# Trials on a helical minibinder for a NifX family protein

The target is a putative Fe-Mo cluster-binding NifX family protein from Rhizomicrobium.

Target sequence: MKFAVASEDFQSISGHAGHAARFLVYEAEAGEHPVEIARIDLNEEQTVHNFKGGAHPLDGVQVLIAGSAGGCFVEKMKERGITTVVAPNMAPATAVAAYMLGILAPLTEAGACSCSHEH

Starting binder, the first parent sequence: GSEAERRRARRLRRMIIRLERLIEYIERSGDSPDRASELAFLRQALRRLRAELARLMIRMRRDEQSQ

In silico complex, binder last:
């Protein structure tokens, strides 16, 4: 399973997922420590906030972890088949491991932001 | 279900063991700037999982005694 973690400094989890340009990419299997396998640098037009459509560099992951994310971001990721997770203060690898353990819940679990409703 | 309760108990036990191992790994690692907040979150999650398993085990014992 592949994860993108929003990280402006490539060391800590960043907030504001829709405007994030930098991501750490992890691969994780149940019972194993996550492994960083890539880094993504988006240009300004490729941030999820600004992106106009088509194939996206983030399309290779199943889960995206950020310090914060708005409802519009969550909906855009859902349309791409990507689950959004907000993590508390923790290292990127620790957040991936916590998700694999089932102790971090997706944002859509408790109800979506009212910014954009689906029908 | 008694079968559903047994499956849930096995899942909770696996989660607890894996969470204990993650906590031990972080405790030994010592150089993360987020170490204190990580451990606080993970230890709280461990307490919740242990309490859930204990409640489930009590329910399963009561059901067996009602046979």
């Amino acid at each position: 399973m592949k994860f993108a973690v929003a990280s402006e400094d490539f060391q800590s989890i960043s907030g504001h997922a829709g405007h994030a340009a930098r991501f750490l990419v992890y691969e994780a299997e149940a019972g194993e420590h996550p492994v960083e396998i890539a880094r993504i640098d988006l240009n300004e037009e490729q941030t999820v906030h600004n992106f106009k459509g088509g194939a996206h560099p983030l399309d290779g992951v199943q889960v995206l972890i950020a310090g914060s994310a708005g409802g519009c971001f969550v909906e855009k990721m859902k349309e791409r088949g990507i689950t959004t997770v907000v993590a508390p203060n923790m290292a990127p690898a620790t957040a991936v491991a916590a998700y694999m353990l089932g102790i971090l819940a997706p944002l859509t679990e408790a109800g979506a932001c009212s910014c954009s409703h689906e029908h | 279900g008694s079968e559903a309760e047994r499956r849930r108990a096995r899942r909770l036990r696996r989660m607890i063991i894996r969470l204990e191992r993650l906590i031990e790994y972080i405790e030994r690692s010592g150089d993360s700037p987020d170490r204190a907040s990580e451990l606080a979150f993970l230890r709280q999650a461990l307490r919740r999982l242990r309490a859930e398993l204990a409640r489930l085990m009590i329910r399963m014992r009561r059901d067996e005694q009602s046979q």

Every structure and every verdict below comes from a computer model; nothing here has been measured in the laboratory.

## The middle of helix 2

Leu42 sits on the binder's second helix, where it makes only light contact with the target's Thr94 and Ile103. What happens when L42E puts an acid there? The mutation is predicted to be very harmful, and the parent sequence stands. The model no longer settles on a placement for the binder, so there are no new contacts to read. A likely factor is the loss of a greasy side chain beside Ile103, though such light contact does not explain so large an effect.

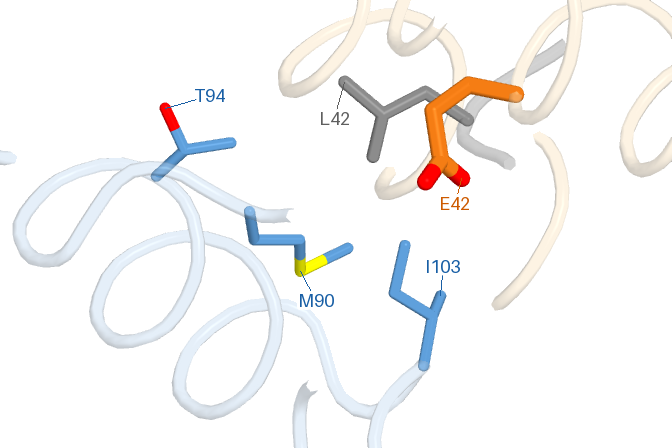
Close-up of L42E, with the old side chain gray, the new one orange and the target's Met90, Thr94 and Ile103 blue. Each close-up shows one of several predicted models, with close polar atoms joined by dashes; the description keeps to bonds found in a majority of the models.

One helical turn earlier, the binder's Glu38 lies against the target's Met90 and Thr94, and its side chain hydrogen-bonds to Thr94 and to the backbone of Ala91. Can a leucine, E38L, take over? This too is predicted to be very harmful, and the parent sequence is kept. Again no reliable placement emerges. Leucine is similar in size but cannot form hydrogen bonds through its side chain, which probably leaves the polar groups at Ala91 and Thr94 unsatisfied.

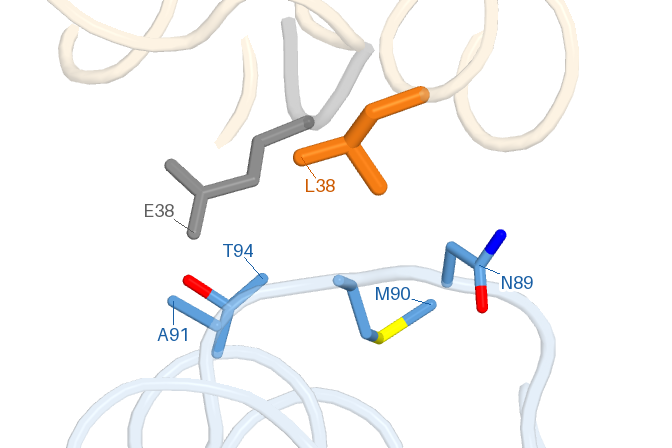
Close-up of E38L, with the target's Asn89, Met90, Ala91 and Thr94.

Would a differently branched greasy residue manage better at the same position, replacing the same contacts? The mutation is E38I. The prediction is once more very harmful, with no dependable placement, and the parent sequence does not change. Isoleucine shares leucine's shortcoming: it has no polar group to offer Ala91 or Thr94.

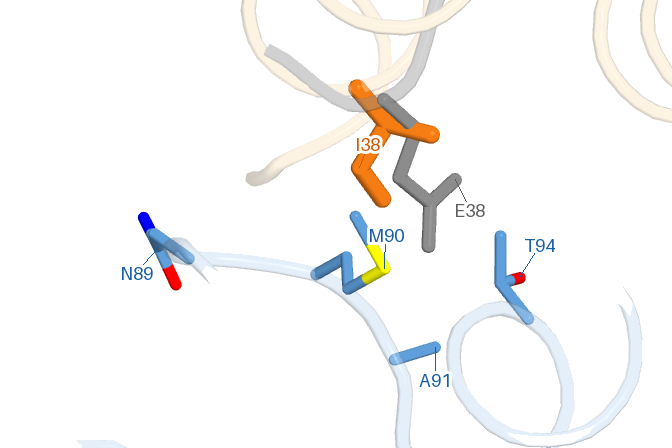
Close-up of E38I, with the target's Asn89, Met90, Ala91 and Thr94.

Back at Leu42, with its light touch on Thr94 and Ile103, L42A removes most of the side chain without adding charge. Does the binder tolerate it? No: L42A is predicted to be very harmful, the placement is lost, and the parent sequence remains. Since alanine is uncharged, charge alone cannot account for the trouble at this position. Lost nonpolar bulk fits both trials, but the target contacts still do not explain the scale.

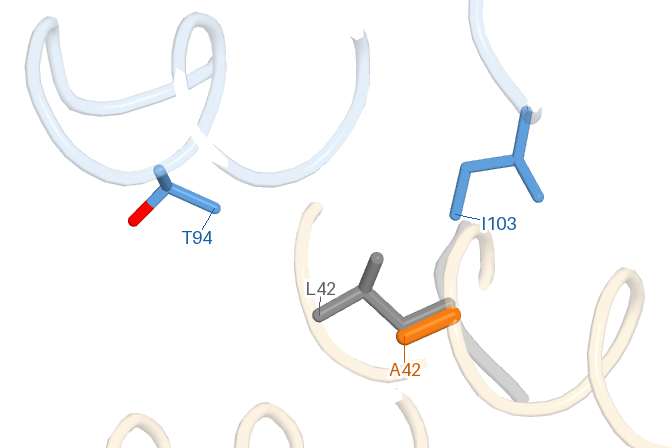
Close-up of L42A, with the target's Thr94 and Ile103.

## The loop and the helix 2 face

Asp34 lies in the loop between the binder's helices, against the target's Asn89 and Met90. What does D34H do there, trading an acid for an aromatic ring? It is predicted to be helpful, and His34 joins the parent sequence. The new side chain rests on Met90 and Ala91 instead. A plausible reason is that the larger ring covers this mostly nonpolar patch better than a small charged group.

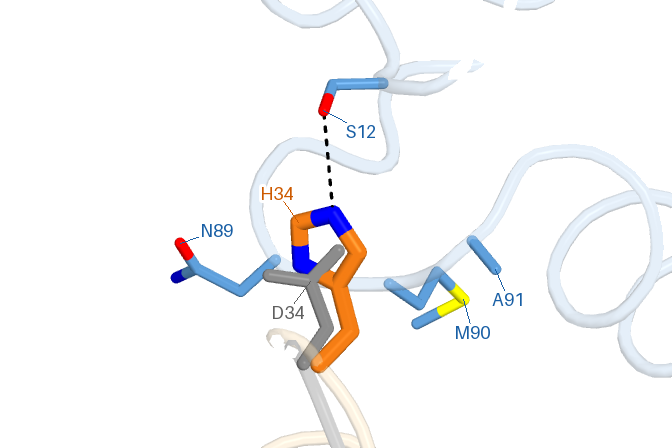
Close-up of D34H, with the target's Ser12, Asn89, Met90 and Ala91.

Farther along helix 2, the binder's small Ala45 sits against the target's Ile103. Is there room for a long, charged side chain, as in A45R? The model predicts a very harmful change, so Ala45 stays. Arg45 has only slight contact with Ile103, and elsewhere Met15 loses Gly102 while Leu19 loses Leu101. Arginine's bulk and charge probably suit this close, nonpolar spot poorly.

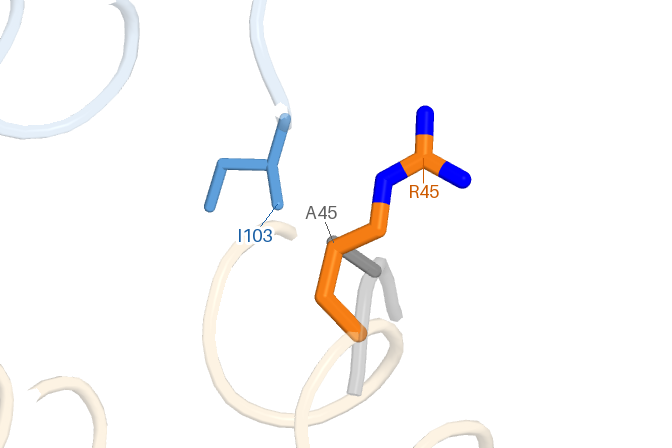
Close-up of A45R, with the target's Ile103.

Glu38 still contacts Met90 and Thr94 and hydrogen-bonds to Thr94 and the backbone of Ala91. If the acid is kept but shortened, as in E38D, does the arrangement survive? E38D is predicted to be helpful, and Asp38 enters the parent sequence. It keeps every one of those contacts, while the binder's neighboring His34 gains packing and a hydrogen bond with the target's Ser12. The retained acid explains why the site holds; the gain at Ser12 may explain the improvement.

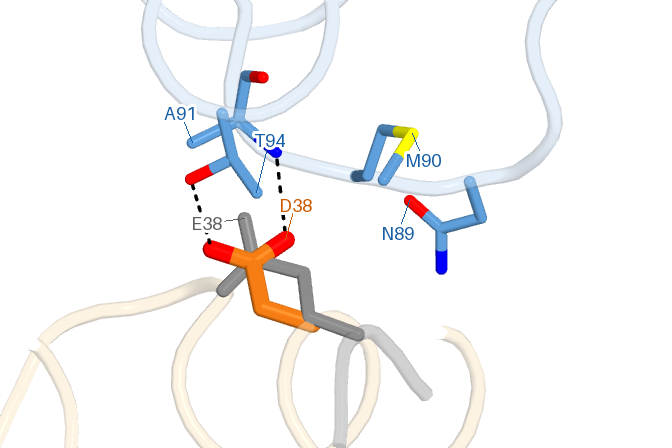
Close-up of E38D, with the target's Asn89, Met90, Ala91 and Thr94.

Phe41, also on helix 2, covers the target's Pro88, Met90 and Ile103. Could a smaller greasy residue, through F41L, do the same work? This mutation is predicted to be harmful, and the parent sequence keeps Phe41. Leu41 still reaches Pro88 and Met90 but loses Ile103. Nearby, His34 no longer packs on Ser12, and Ser37 drops its hydrogen bond to the backbone of Asn89. The smaller side chain, lacking an aromatic ring, probably fills this nonpolar surface less well.

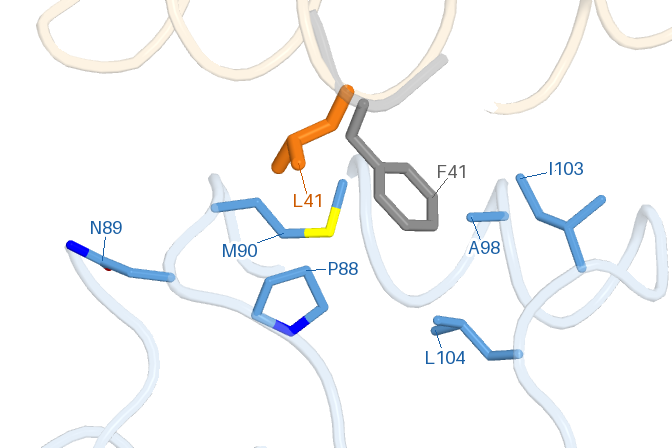
Close-up of F41L, with the target's Pro88, Asn89, Met90, Ala98, Ile103 and Leu104.

## Helix 1 and the N-terminus

On the binder's first helix, Arg18 lies against the target's Leu101 and Tyr25 against its His33. What if both change at once, as R18G and Y25E? The pair is predicted to be harmless, with no clear gain either, so the parent sequence is unchanged. Gly18 scarcely meets Leu101, whereas Glu25 stays against His33 and adds a hydrogen bond to it. An acid can plausibly partner histidine, but this trial cannot separate the two effects.

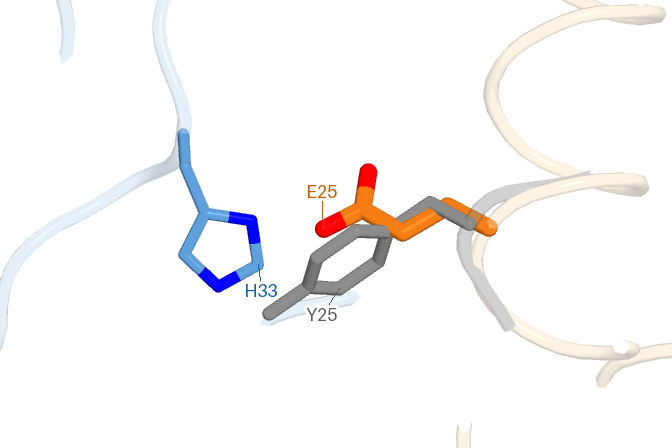
Close-up of Y25E, with the target's His33.

Gly1, at the binder's N-terminus, has no steady contact with the target. Does G1S matter? It is predicted to be harmless, making no real difference, and the parent sequence stays as it is. Ser1 finds no steady contact either, which fits a position away from the interface.

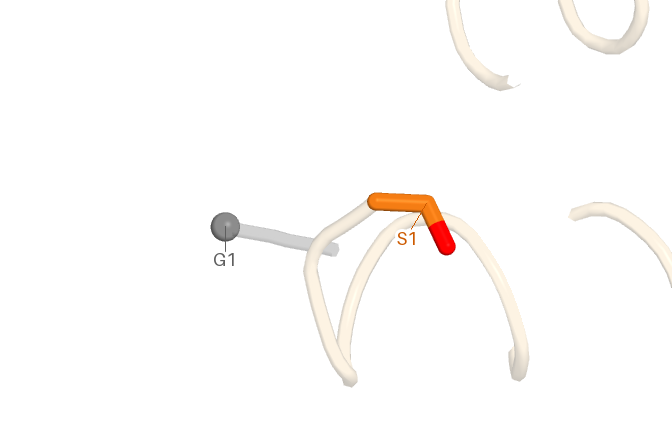
Close-up of G1S, with the old binder laid onto the new pose and no target residue close enough to be drawn.

Arg18 again packs on the target's Leu101. Does the exact form of its positive charge count, or will R18K serve? Lysine is predicted to be a harmless substitute, about equal to arginine, and is not carried forward. Lys18 also packs on Leu101, so a similar long, positively charged chain appears to do a similar job.

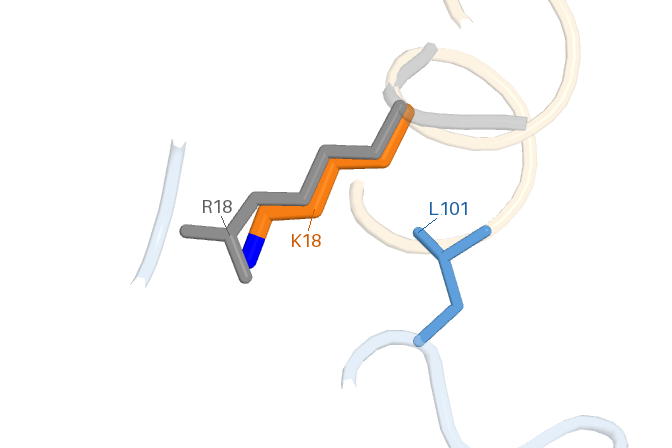
Close-up of R18K, with the target's Leu101.

Leu19 touches both Leu101 and Ile103 of the target. Can this position take the larger, partly polar ring of L19Y? Very harmful is the prediction, and Leu19 remains in the parent sequence. Tyr19 keeps Ile103 but loses Leu101, and the whole binder shifts. Arg18 and Leu22 pick up Ile103, and Leu22 also gains Ala98, but His34 loses Met90, Ser37 its hydrogen bond to Asn89's backbone, and Phe41 its hold on Ile103. Tyrosine is probably too bulky for leucine's place.

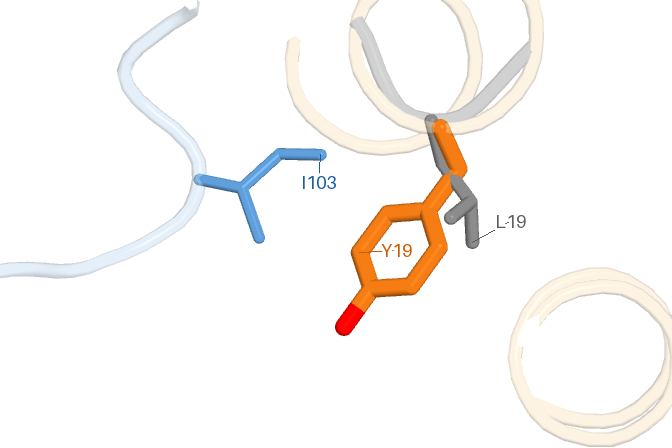
Close-up of L19Y, with the old binder laid onto the new pose and the target's Ile103.

Leu22 packs on the target's Ala97, and Leu42, across on helix 2, lightly touches Thr94 and Ile103. What follows from L22A and L42Y together? The combination is predicted to be harmful, and neither mutation is kept. Tyr42 gains a good deal: packing on Thr94, Ala98, Leu101 and Ile103, and hydrogen bonds to the backbone of Thr94 and Ala98. Yet Ala22 only grazes Leu101, and Leu19 loses Leu101. Lost nonpolar contact from helix 1 may outweigh the gains, but the trial cannot assign blame.

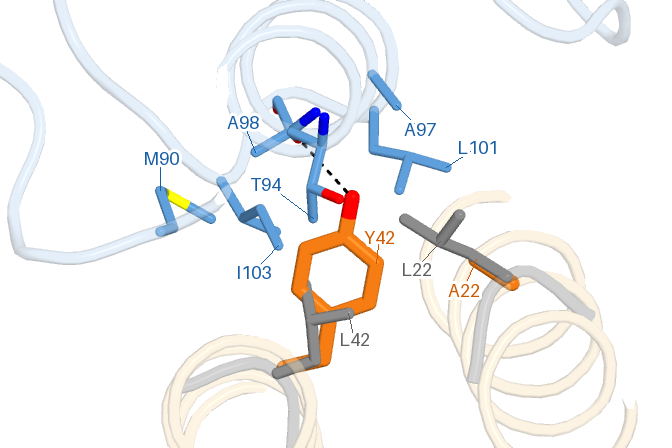
Close-up of L42Y and L22A, with the target's Met90, Thr94, Ala97, Ala98, Leu101 and Ile103.

## The loop, helix 1 and the far end of helix 2

Pro33, in the binder's loop, has no steady target contact; Ser37, at the start of helix 2, packs on Asn89 and hydrogen-bonds to its backbone. How does the pair P33Q and S37N fare? It is predicted to be helpful, and both mutations join the parent sequence. Gln33 now hydrogen-bonds to the target's Ser12, while Asn37 keeps the packing on Asn89 but not the hydrogen bond. Gln33's new polar contact is a plausible source of the gain, though the two mutations are never tested apart.

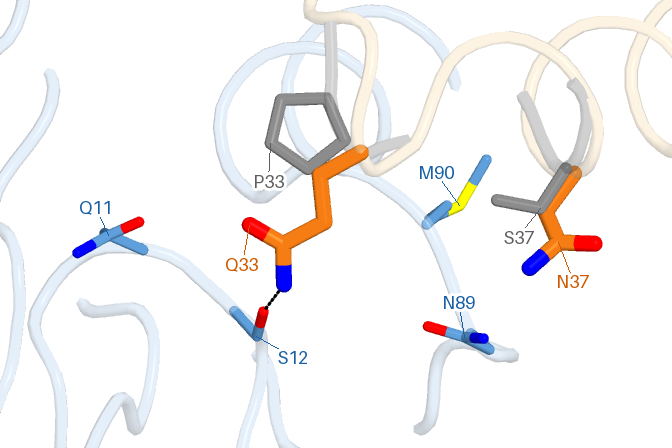
Close-up of S37N and P33Q, with the target's Gln11, Ser12, Asn89 and Met90.

With Arg18 packed on Leu101, what does R18G do on its own? By itself it is predicted to be harmless, no better and no worse than the parent sequence, which stays put. Gly18 barely meets Leu101, so arginine's contact there seems to contribute little.

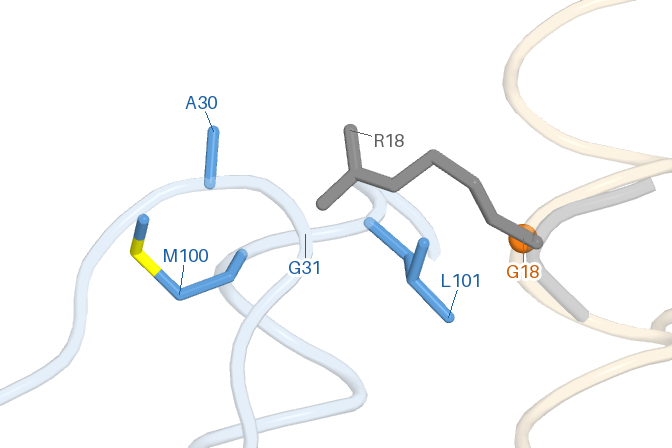
Close-up of R18G, with the target's Ala30, Gly31, Met100 and Leu101.

Glu52, toward the far end of helix 2, has no steady contact with the target. Does swapping its charge for a greasy side chain, E52L, change anything? The mutation is predicted to be harmless, with no visible benefit, and is not adopted. Leu52 makes no steady contact either, consistent with a site outside the interface.

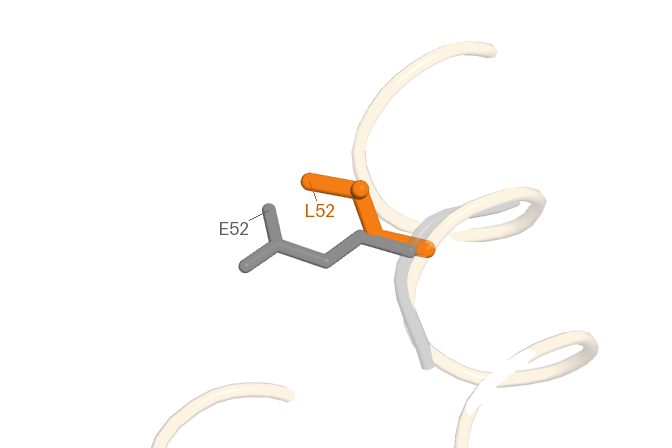
Close-up of E52L, with no target residue close enough to be drawn.

Ala45 packs on the target's Ile103, and Leu49, a turn later, just brushes it. Can A45R work when paired with L49V? Together they are predicted to be harmful, and the parent sequence holds. Arg45 does pack on Ile103 this time, but Val49 has no steady contact and Met15 loses Gly102. A bulky, charged residue at 45 again looks like a poor fit, although L49V may share the blame.

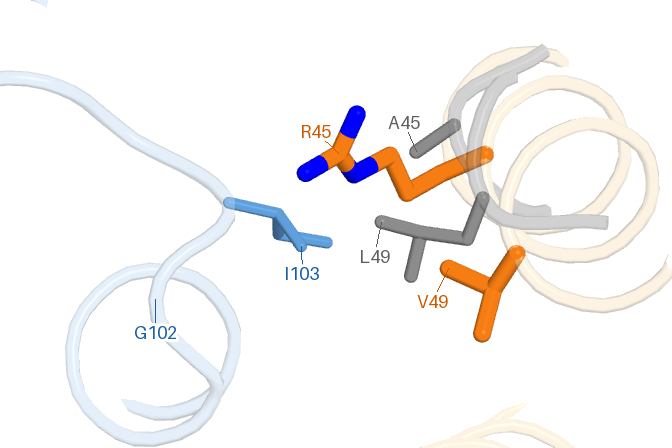
Close-up of A45R and L49V, with the target's Gly102 and Ile103.

## The whole interface

The best design overall carries D34H, E38D, P33Q and S37N, and is predicted to be far better than the starting binder.

Final binder: GSEAERRRARRLRRMIIRLERLIEYIERSGDSQHRANDLAFLRQALRRLRAELARLMIRMRRDEQSQ

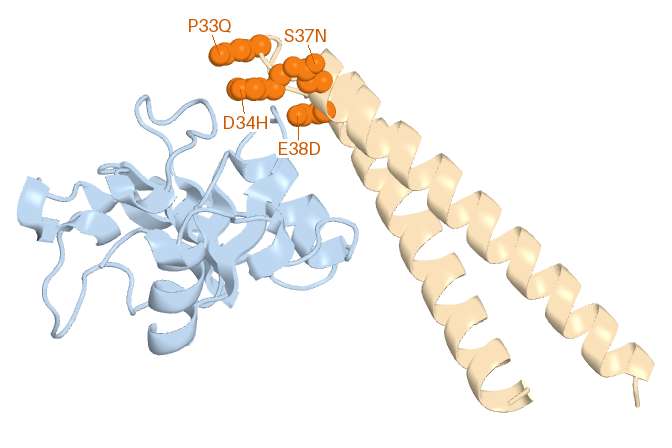
The whole final complex, with the target pale blue, the binder pale orange and the side chains that differ from the start shown as orange spheres.

The predictions favor a binder that matches this target's mix of greasy and polar surface. Around the target's Ala97, Leu101 and Ile103, they favor nonpolar side chains: leucine at 19, and probably at 22, where alanine was tried only alongside L42Y. Phenylalanine at 41 is preferred to leucine, and small alanine at 45 to arginine. Leucine at 42 is worth keeping, even though its target contacts do not show why.

Near Met90, Ala91 and Thr94, position 38 needs an acid that can hydrogen-bond, with aspartate preferred to glutamate and greasy replacements best avoided. In the loop, histidine at 34 is favored over aspartate, and both it and glutamine at 33 reach Ser12 in the final model. The benefit of glutamine remains tied to asparagine at 37.

Position 18 is permissive, and 25 appears to be as well. Positions 1 and 52 lie away from the target, and the mutations tried there offer no predicted gain.